Mutating a minibinder against a bacterial single-stranded DNA-binding protein

The target, a bacterial single-stranded DNA-binding protein: MVNINSVVVVGRVGQDPEMKYFESGKIKTTFSVAVNRWDSRTKEEATDWFNIEVWDKQAEVAGEWVKKGRMVGIEGRLAVSKWKGPDGEENERYFIRCSNVRLMGSKKEEA

The starting 71-residue minibinder: SVYLSRAEQVQNYQEIGQILRARERYLIRQLREARRAGDAEAAEDYRKELAIHWRLMREWERWFQEFLASQ

Predicted complex (target, then binder):
């Protein structure tokens, strides 16, 4: 049986990225991407927000080049993070585990 | 400090362009199929989706043209 999990989104960055460095030497960068669409049920334009997680080499690139408002292309897979809260409740959060970040614009556009 | 070369940036613009054009072709096909089926409501929904998509494509084009001109 072939398992396929592939997601591609193109949208705009919602806020500047957060970088995290781990003891193992691994690096993670996270940010959100807004994607506009037509909602056929409400007959209105809607915005979907996607949480992006990028690791290691591409995390360094994303950490320096991703900026609020910048257009980006994201290729990856749909994934879920699960944890228990302080009272033992189970939580989950869906995100895109990014394999390729396609950055547009330049570093000098920061101002 | 991490650098993206100009060649890498051109490639990123081009690959996003390919993705945007592939989705545009898909939406046009869906709109055409809805019209042939006489499904006016579906056709209008696809037309609205296509308009939003064209807005994104125009922004991508503007960014790419500004990038190309920035030498």
């Amino acid at each position: 049986m072939v398992n396929i999990n592939s997601v591609v989104v193109v949208g705009r960055v919602g806020q500047d990225p957060e970088m995290k460095y781990f003891e193992s030497g691994k690096i993670k960068t996270t940010f959100s991407v807004a994607v506009n669409r037509w909602d056929s049920r409400t007959k209105e334009e809607a915005t979907d927000w996607f949480n992006i997680e990028v690791w290691d080499k591409q995390a360094e690139v994303a950490g320096e080049w991703v900026k609020k408002g910048r257009m980006v292309g994201i290729e990856g897979r749909l994934a879920v993070s699960k944890w228990k809260g302080p009272d033992g409740e189970e939580n989950e959060r869906y995100f895109i585990r990014c394999s390729n970040v396609r950055l547009m614009g330049s570093k000098k556009e920061e101002a | 400090s991490v650098y993206l070369s100009r060649a890498e940036q051109v490639q990123n613009y081009q690959e996003i362009g390919q993705i945007l054009r592939a989705r545009e072709r898909y939406l046009i096909r869906q709109l055409r199929e809805a019209r042939r089926a006489g499904d006016a409501e579906a056709a209008e929904d696809y037309r609205k989706e296509l308009a939003i998509h064209w807005r994104l494509m125009r922004e991508w084009e503007r960014w790419f043209q500004e990038f190309l001109a920035s030498q």

The site centered on the target's strands, where V8, V10, M71 and nearby M104 offered a hydrophobic surface bordered by R12 and R102. The binder's first helix lay against V8, V10, R102 and M104, while its second ran from target W38 and K43 to M71. Its N-terminal loop reached the target helix bearing E64 and W65.

All structures and outcomes here were predicted by computer, and no binding was measured. Each trial placed mutations in the binder and was compared with the template, the best design up to that point.

The first trial, I19L in the first helix, was predicted to be neutral. Isoleucine had rested on target V8, whereas leucine only grazed it, and binder S1 gained a hydrogen bond to target E64. The start remained the template.

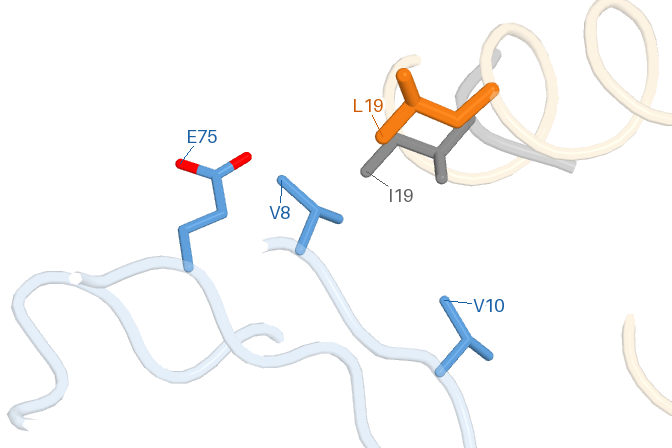
I19L near target V8, V10 and E75, with the old side chain in gray, the new one in orange and target residues in blue. Throughout, dashed lines are the polar contacts of just the one model drawn; some don't hold up in repeat predictions, and the text doesn't count them.

With L20H, one residue along, the modelled interface deteriorated. Histidine touched target V10 just as leucine had, so no lost contact explained the result. A polar ring was probably a poorer partner for valine, which cannot replace the hydrogen bonds that the ring makes with water.

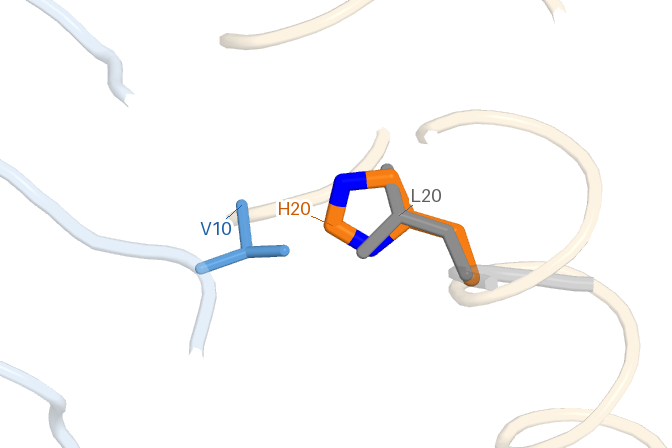
L20H beside target V10.

Combining E15P in the first helix with R55I in the second made predicted binding weaker. Binder E15 had formed a salt bridge with target R102, and binder R55 one with target E45; both disappeared. Proline also lacks the backbone NH that a helix needs and may have disturbed its neighbors, since binder I16 lost contact with target M104. The two mutations' effects could not be separated.

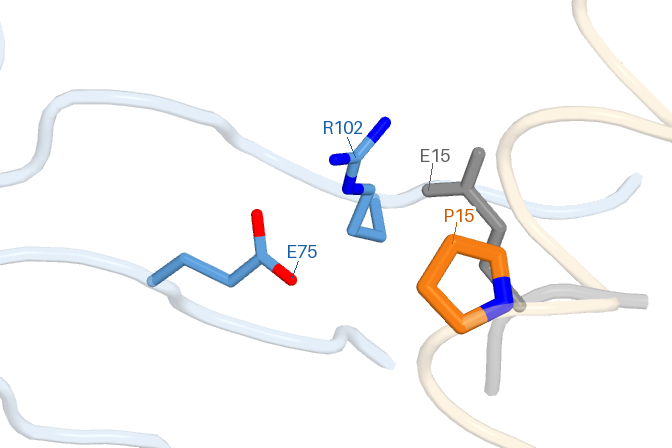
E15P with target E75 and R102.

Q9E and E15F, both in the first helix, left predicted binding about the same. Position 9 barely reached the target with either side chain. Phenylalanine traded the salt bridge for packing against target E75 and R102, suggesting that the bridge was replaceable. The template stayed as it was.

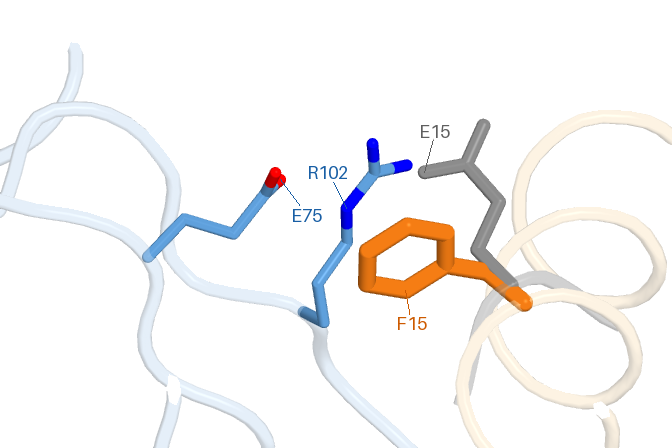
E15F with target E75 and R102.

Next came E15A with A22R, and the modelled interface improved. Alanine sat against target R102 in place of the salt bridge, while position 22 had no consistent target contact before or after. Alanine favors helices and costs little to shield from water, which may have helped, but neither mutation was tested alone. Both entered the template.

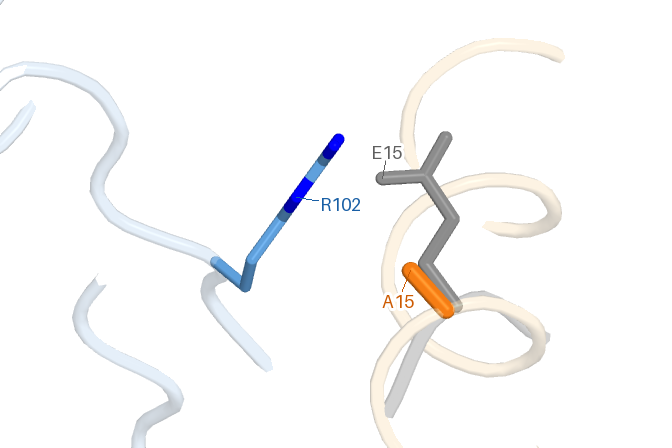
E15A beside target R102.

The variant carrying Y13V and E41Q, one in each helix, was expected to be a weaker binder. Valine still touched target M104 but could not make tyrosine's hydrogen bond to the backbone of target G105. Glutamine, being uncharged, gave up the salt bridge to target K43. Either the smaller side chain or the missing charge could have been responsible.

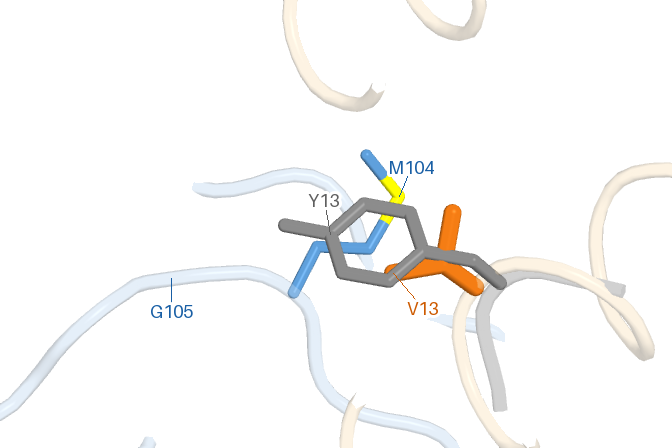
Y13V with target M104 and G105.

W63E, late in the second helix, was predicted to be beneficial. Tryptophan had leaned on target R70, M104 and G105. Glutamate instead formed a salt bridge with target R12, already the partner of binder E59, and binder N12 picked up a hydrogen bond to the backbone of target L103. Matching the nearby positive charge apparently mattered more than bulk here, and the mutation was carried forward.

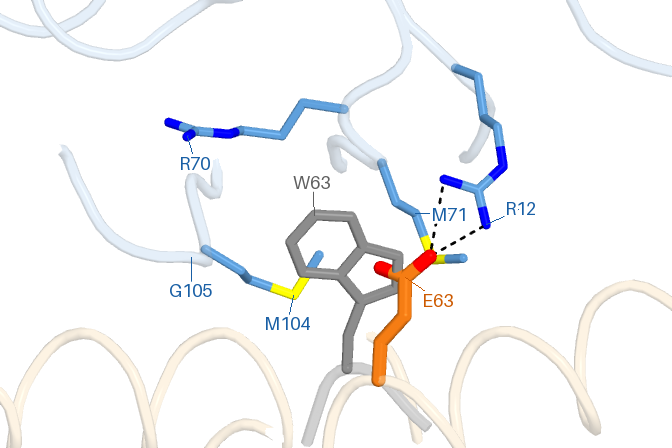
W63E among target R12, R70, M71, M104 and G105.

K48P, in the second helix, proved neutral in the prediction and was not kept. Proline lay against target W38 as lysine had, plausibly because both offer nonpolar carbons to the ring. The salt bridge from binder E41 to target K43 vanished without evident cost, which hinted that Y13V had been the costlier half of the earlier pair.

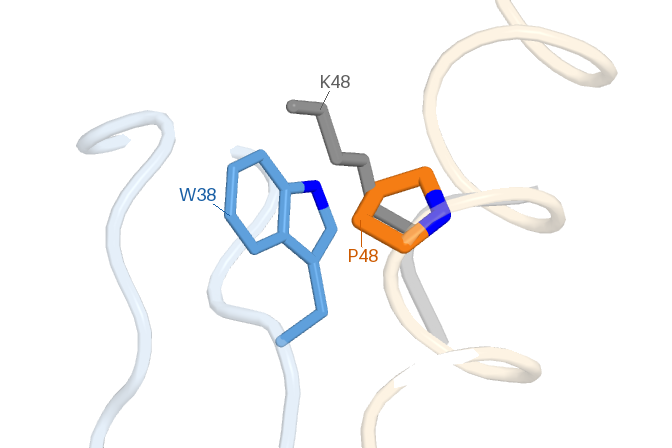
K48P beside target W38.

When I16H and I19W were introduced together, the modelled interface deteriorated sharply, and the binder could no longer be placed with confidence. Binder I16 had nestled among target V10, G73, R102 and M104, with binder I19 on target V8. A polar ring and a much larger one probably fitted this close hydrophobic packing poorly, though there were no reliable new contacts to show which mattered more.

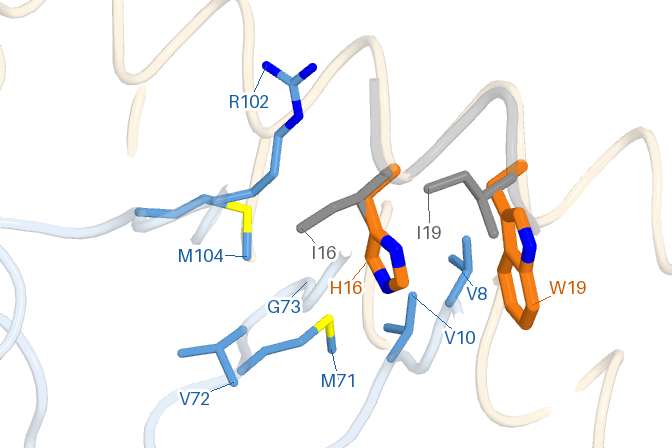
I16H and I19W laid onto the earlier design's pose, with target residues including V8, V10, G73, R102 and M104.

Q18R made no appreciable difference to predicted binding. Neither glutamine nor arginine held a contact with the target from this first-helix position, so the added charge had no evident partner there. The template was unchanged.

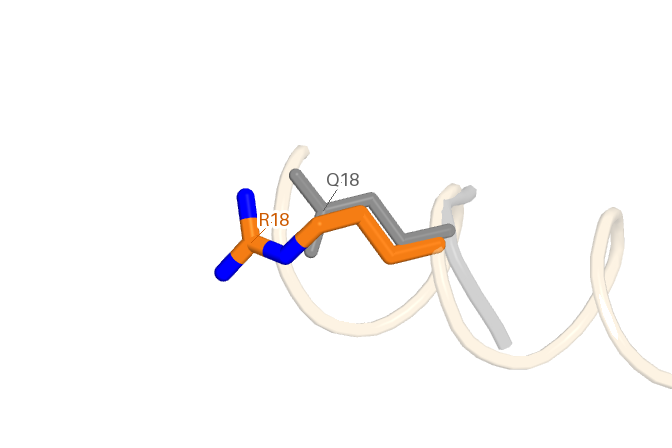
Q18R, with no target residue close enough to be drawn.

Pairing L20W in the first helix with L56H in the second gave much weaker predicted binding. Tryptophan stayed on target V10, but histidine left leucine's partner, target M71, and hydrogen-bonded to target N36. Binder I16 also lost its contacts with target G73 and R102. Extra bulk and polarity may together have unsettled the hydrophobic center, and the new hydrogen bond did not compensate.

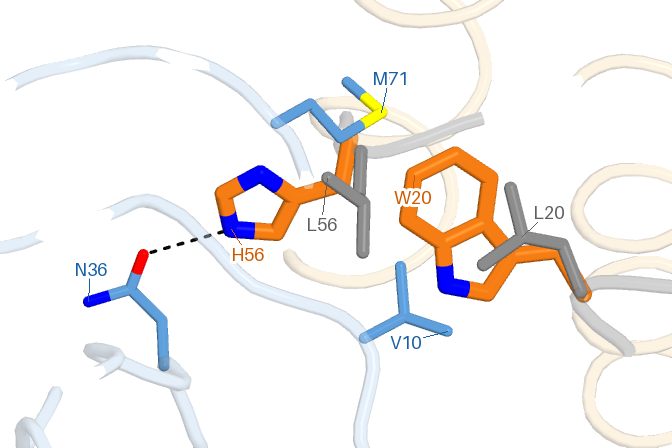
L56H and L20W with target V10, N36 and M71.

Y13F was predicted to be neutral and was not adopted. Both rings packed against target M104, and tyrosine's hydrogen bond to target G105 was already absent from this template's model. Set beside the valine variant, this suggested that the ring was more useful than the hydroxyl.

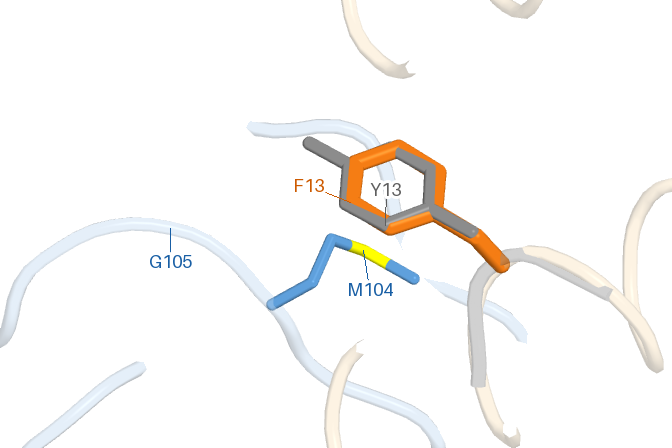
Y13F with target M104 and G105.

With Q9R, the modelled interface held about level, so the template stood. Arginine retained glutamine's contact with target W65 and added a hydrogen bond to the backbone of target G105. Meanwhile, binder N12 lost its hydrogen bonds to target R102 and L103, so gain and loss may have cancelled.

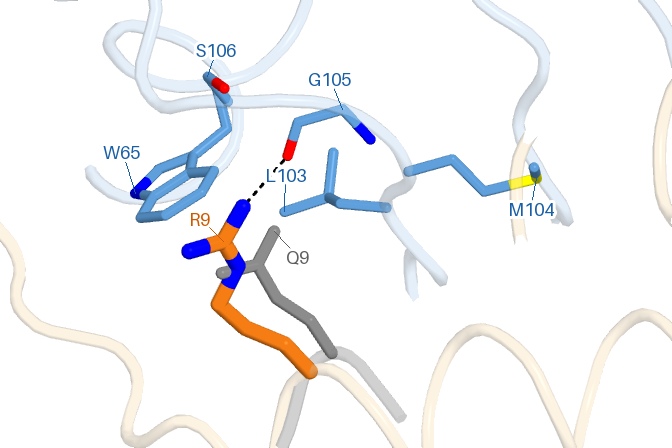
Q9R near target W65, L103, M104, G105 and S106.

L20M also left predicted binding essentially unchanged and was not kept. Flexible methionine did not maintain leucine's contact with target V10. That contact thus seemed dispensable, and histidine's earlier penalty more likely reflected its polarity or rigid shape.

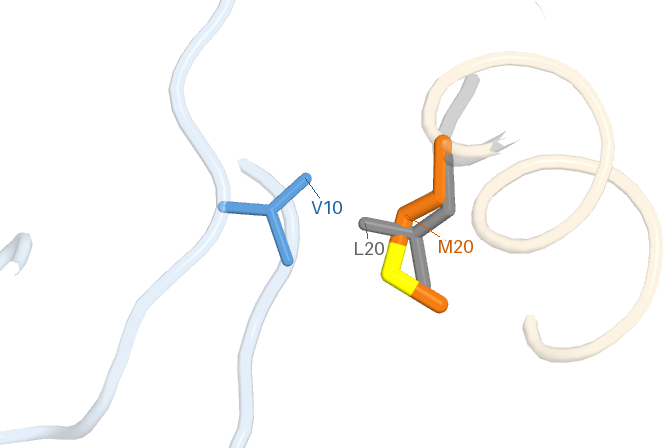
L20M near target V10.

Two second-helix mutations, K48E and E59T, were together predicted to be deleterious. Position 48 still lay on target W38, but threonine at 59 touched target M71 and gave up the salt bridge to target R12. That loss was the more visible explanation, although the charge reversal at 48 could also have contributed.

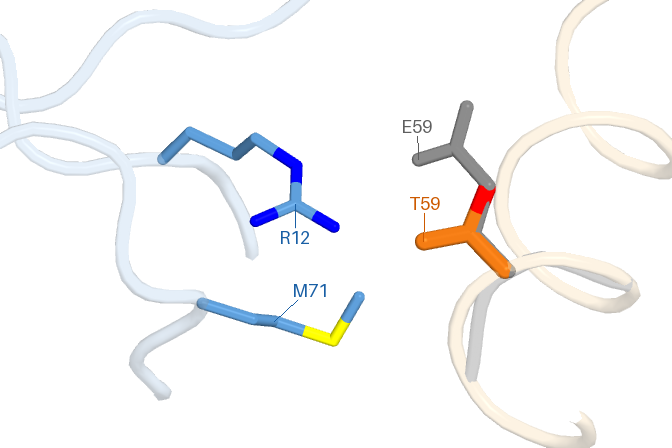
E59T with target R12 and M71.

The N12H variant, altered in the first helix, was expected to be a stronger binder. Asparagine had hydrogen-bonded to target R102 and to the backbone of target L103. Histidine let go of R102 but kept the backbone bond and packed against L103, a contact that binder L4 lost. Binder E63 also settled against target M104. A ring able both to pack and to hydrogen-bond probably suited this exposed stretch of backbone, and the mutation was retained.

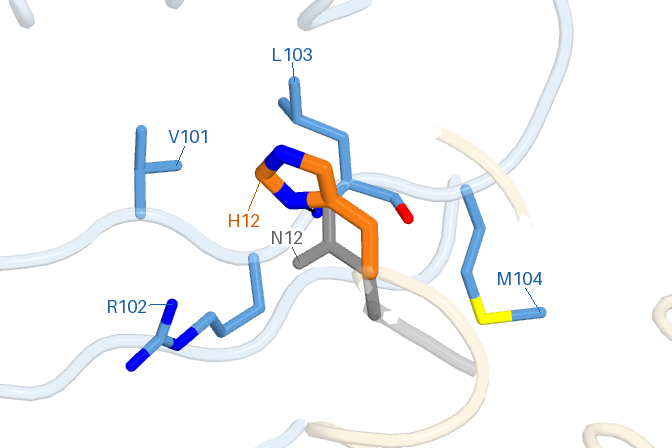
N12H with target V101, R102, L103 and M104.

The best design overall carried N12H, E15A, A22R and W63E. Its interface was modelled with confidence, and its predicted binding was much stronger than that of the start.

Its sequence was: SVYLSRAEQVQHYQAIGQILRRRERYLIRQLREARRAGDAEAAEDYRKELAIHWRLMREWEREFQEFLASQ

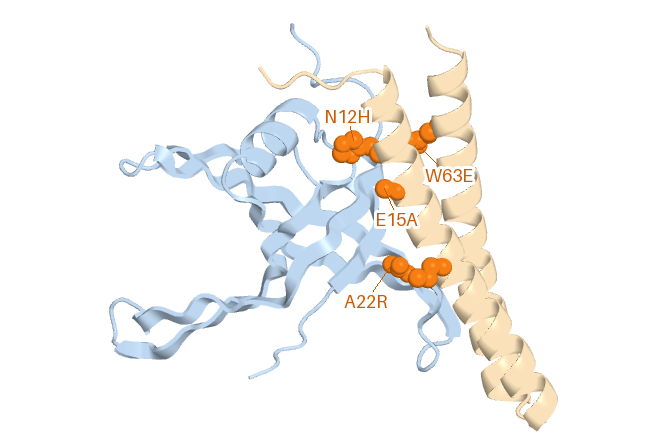
The final complex, with the target in pale blue, the binder in pale orange and the side chains that differ from the start as orange spheres.

Against this target, the predictions favored aliphatic side chains at binder positions 16, 19, 20 and 56, covering target V8, V10, M71 and M104. Conservative swaps at 19 and 20 were tolerated, but every variant that put histidine or tryptophan into this group fared worse. Around that center, the predictions favored an aromatic ring at 13 against target M104, histidine at 12 beside target L103, and glutamates at 59 and 63 facing target R12. Position 15 needed no salt bridge: alanine, accompanied by arginine at 22, did well, while proline appeared only in a variant with weaker predicted binding.

Binder V2 against the target helix, and binder D45, E49 and I52 around target W38, also carried the final interface but were never varied. Positions 9, 18 and 48 accepted substitutions with no predicted gain. The main things to avoid were polar or oversized rings in the hydrophobic center and the loss of negative charge opposite target R12.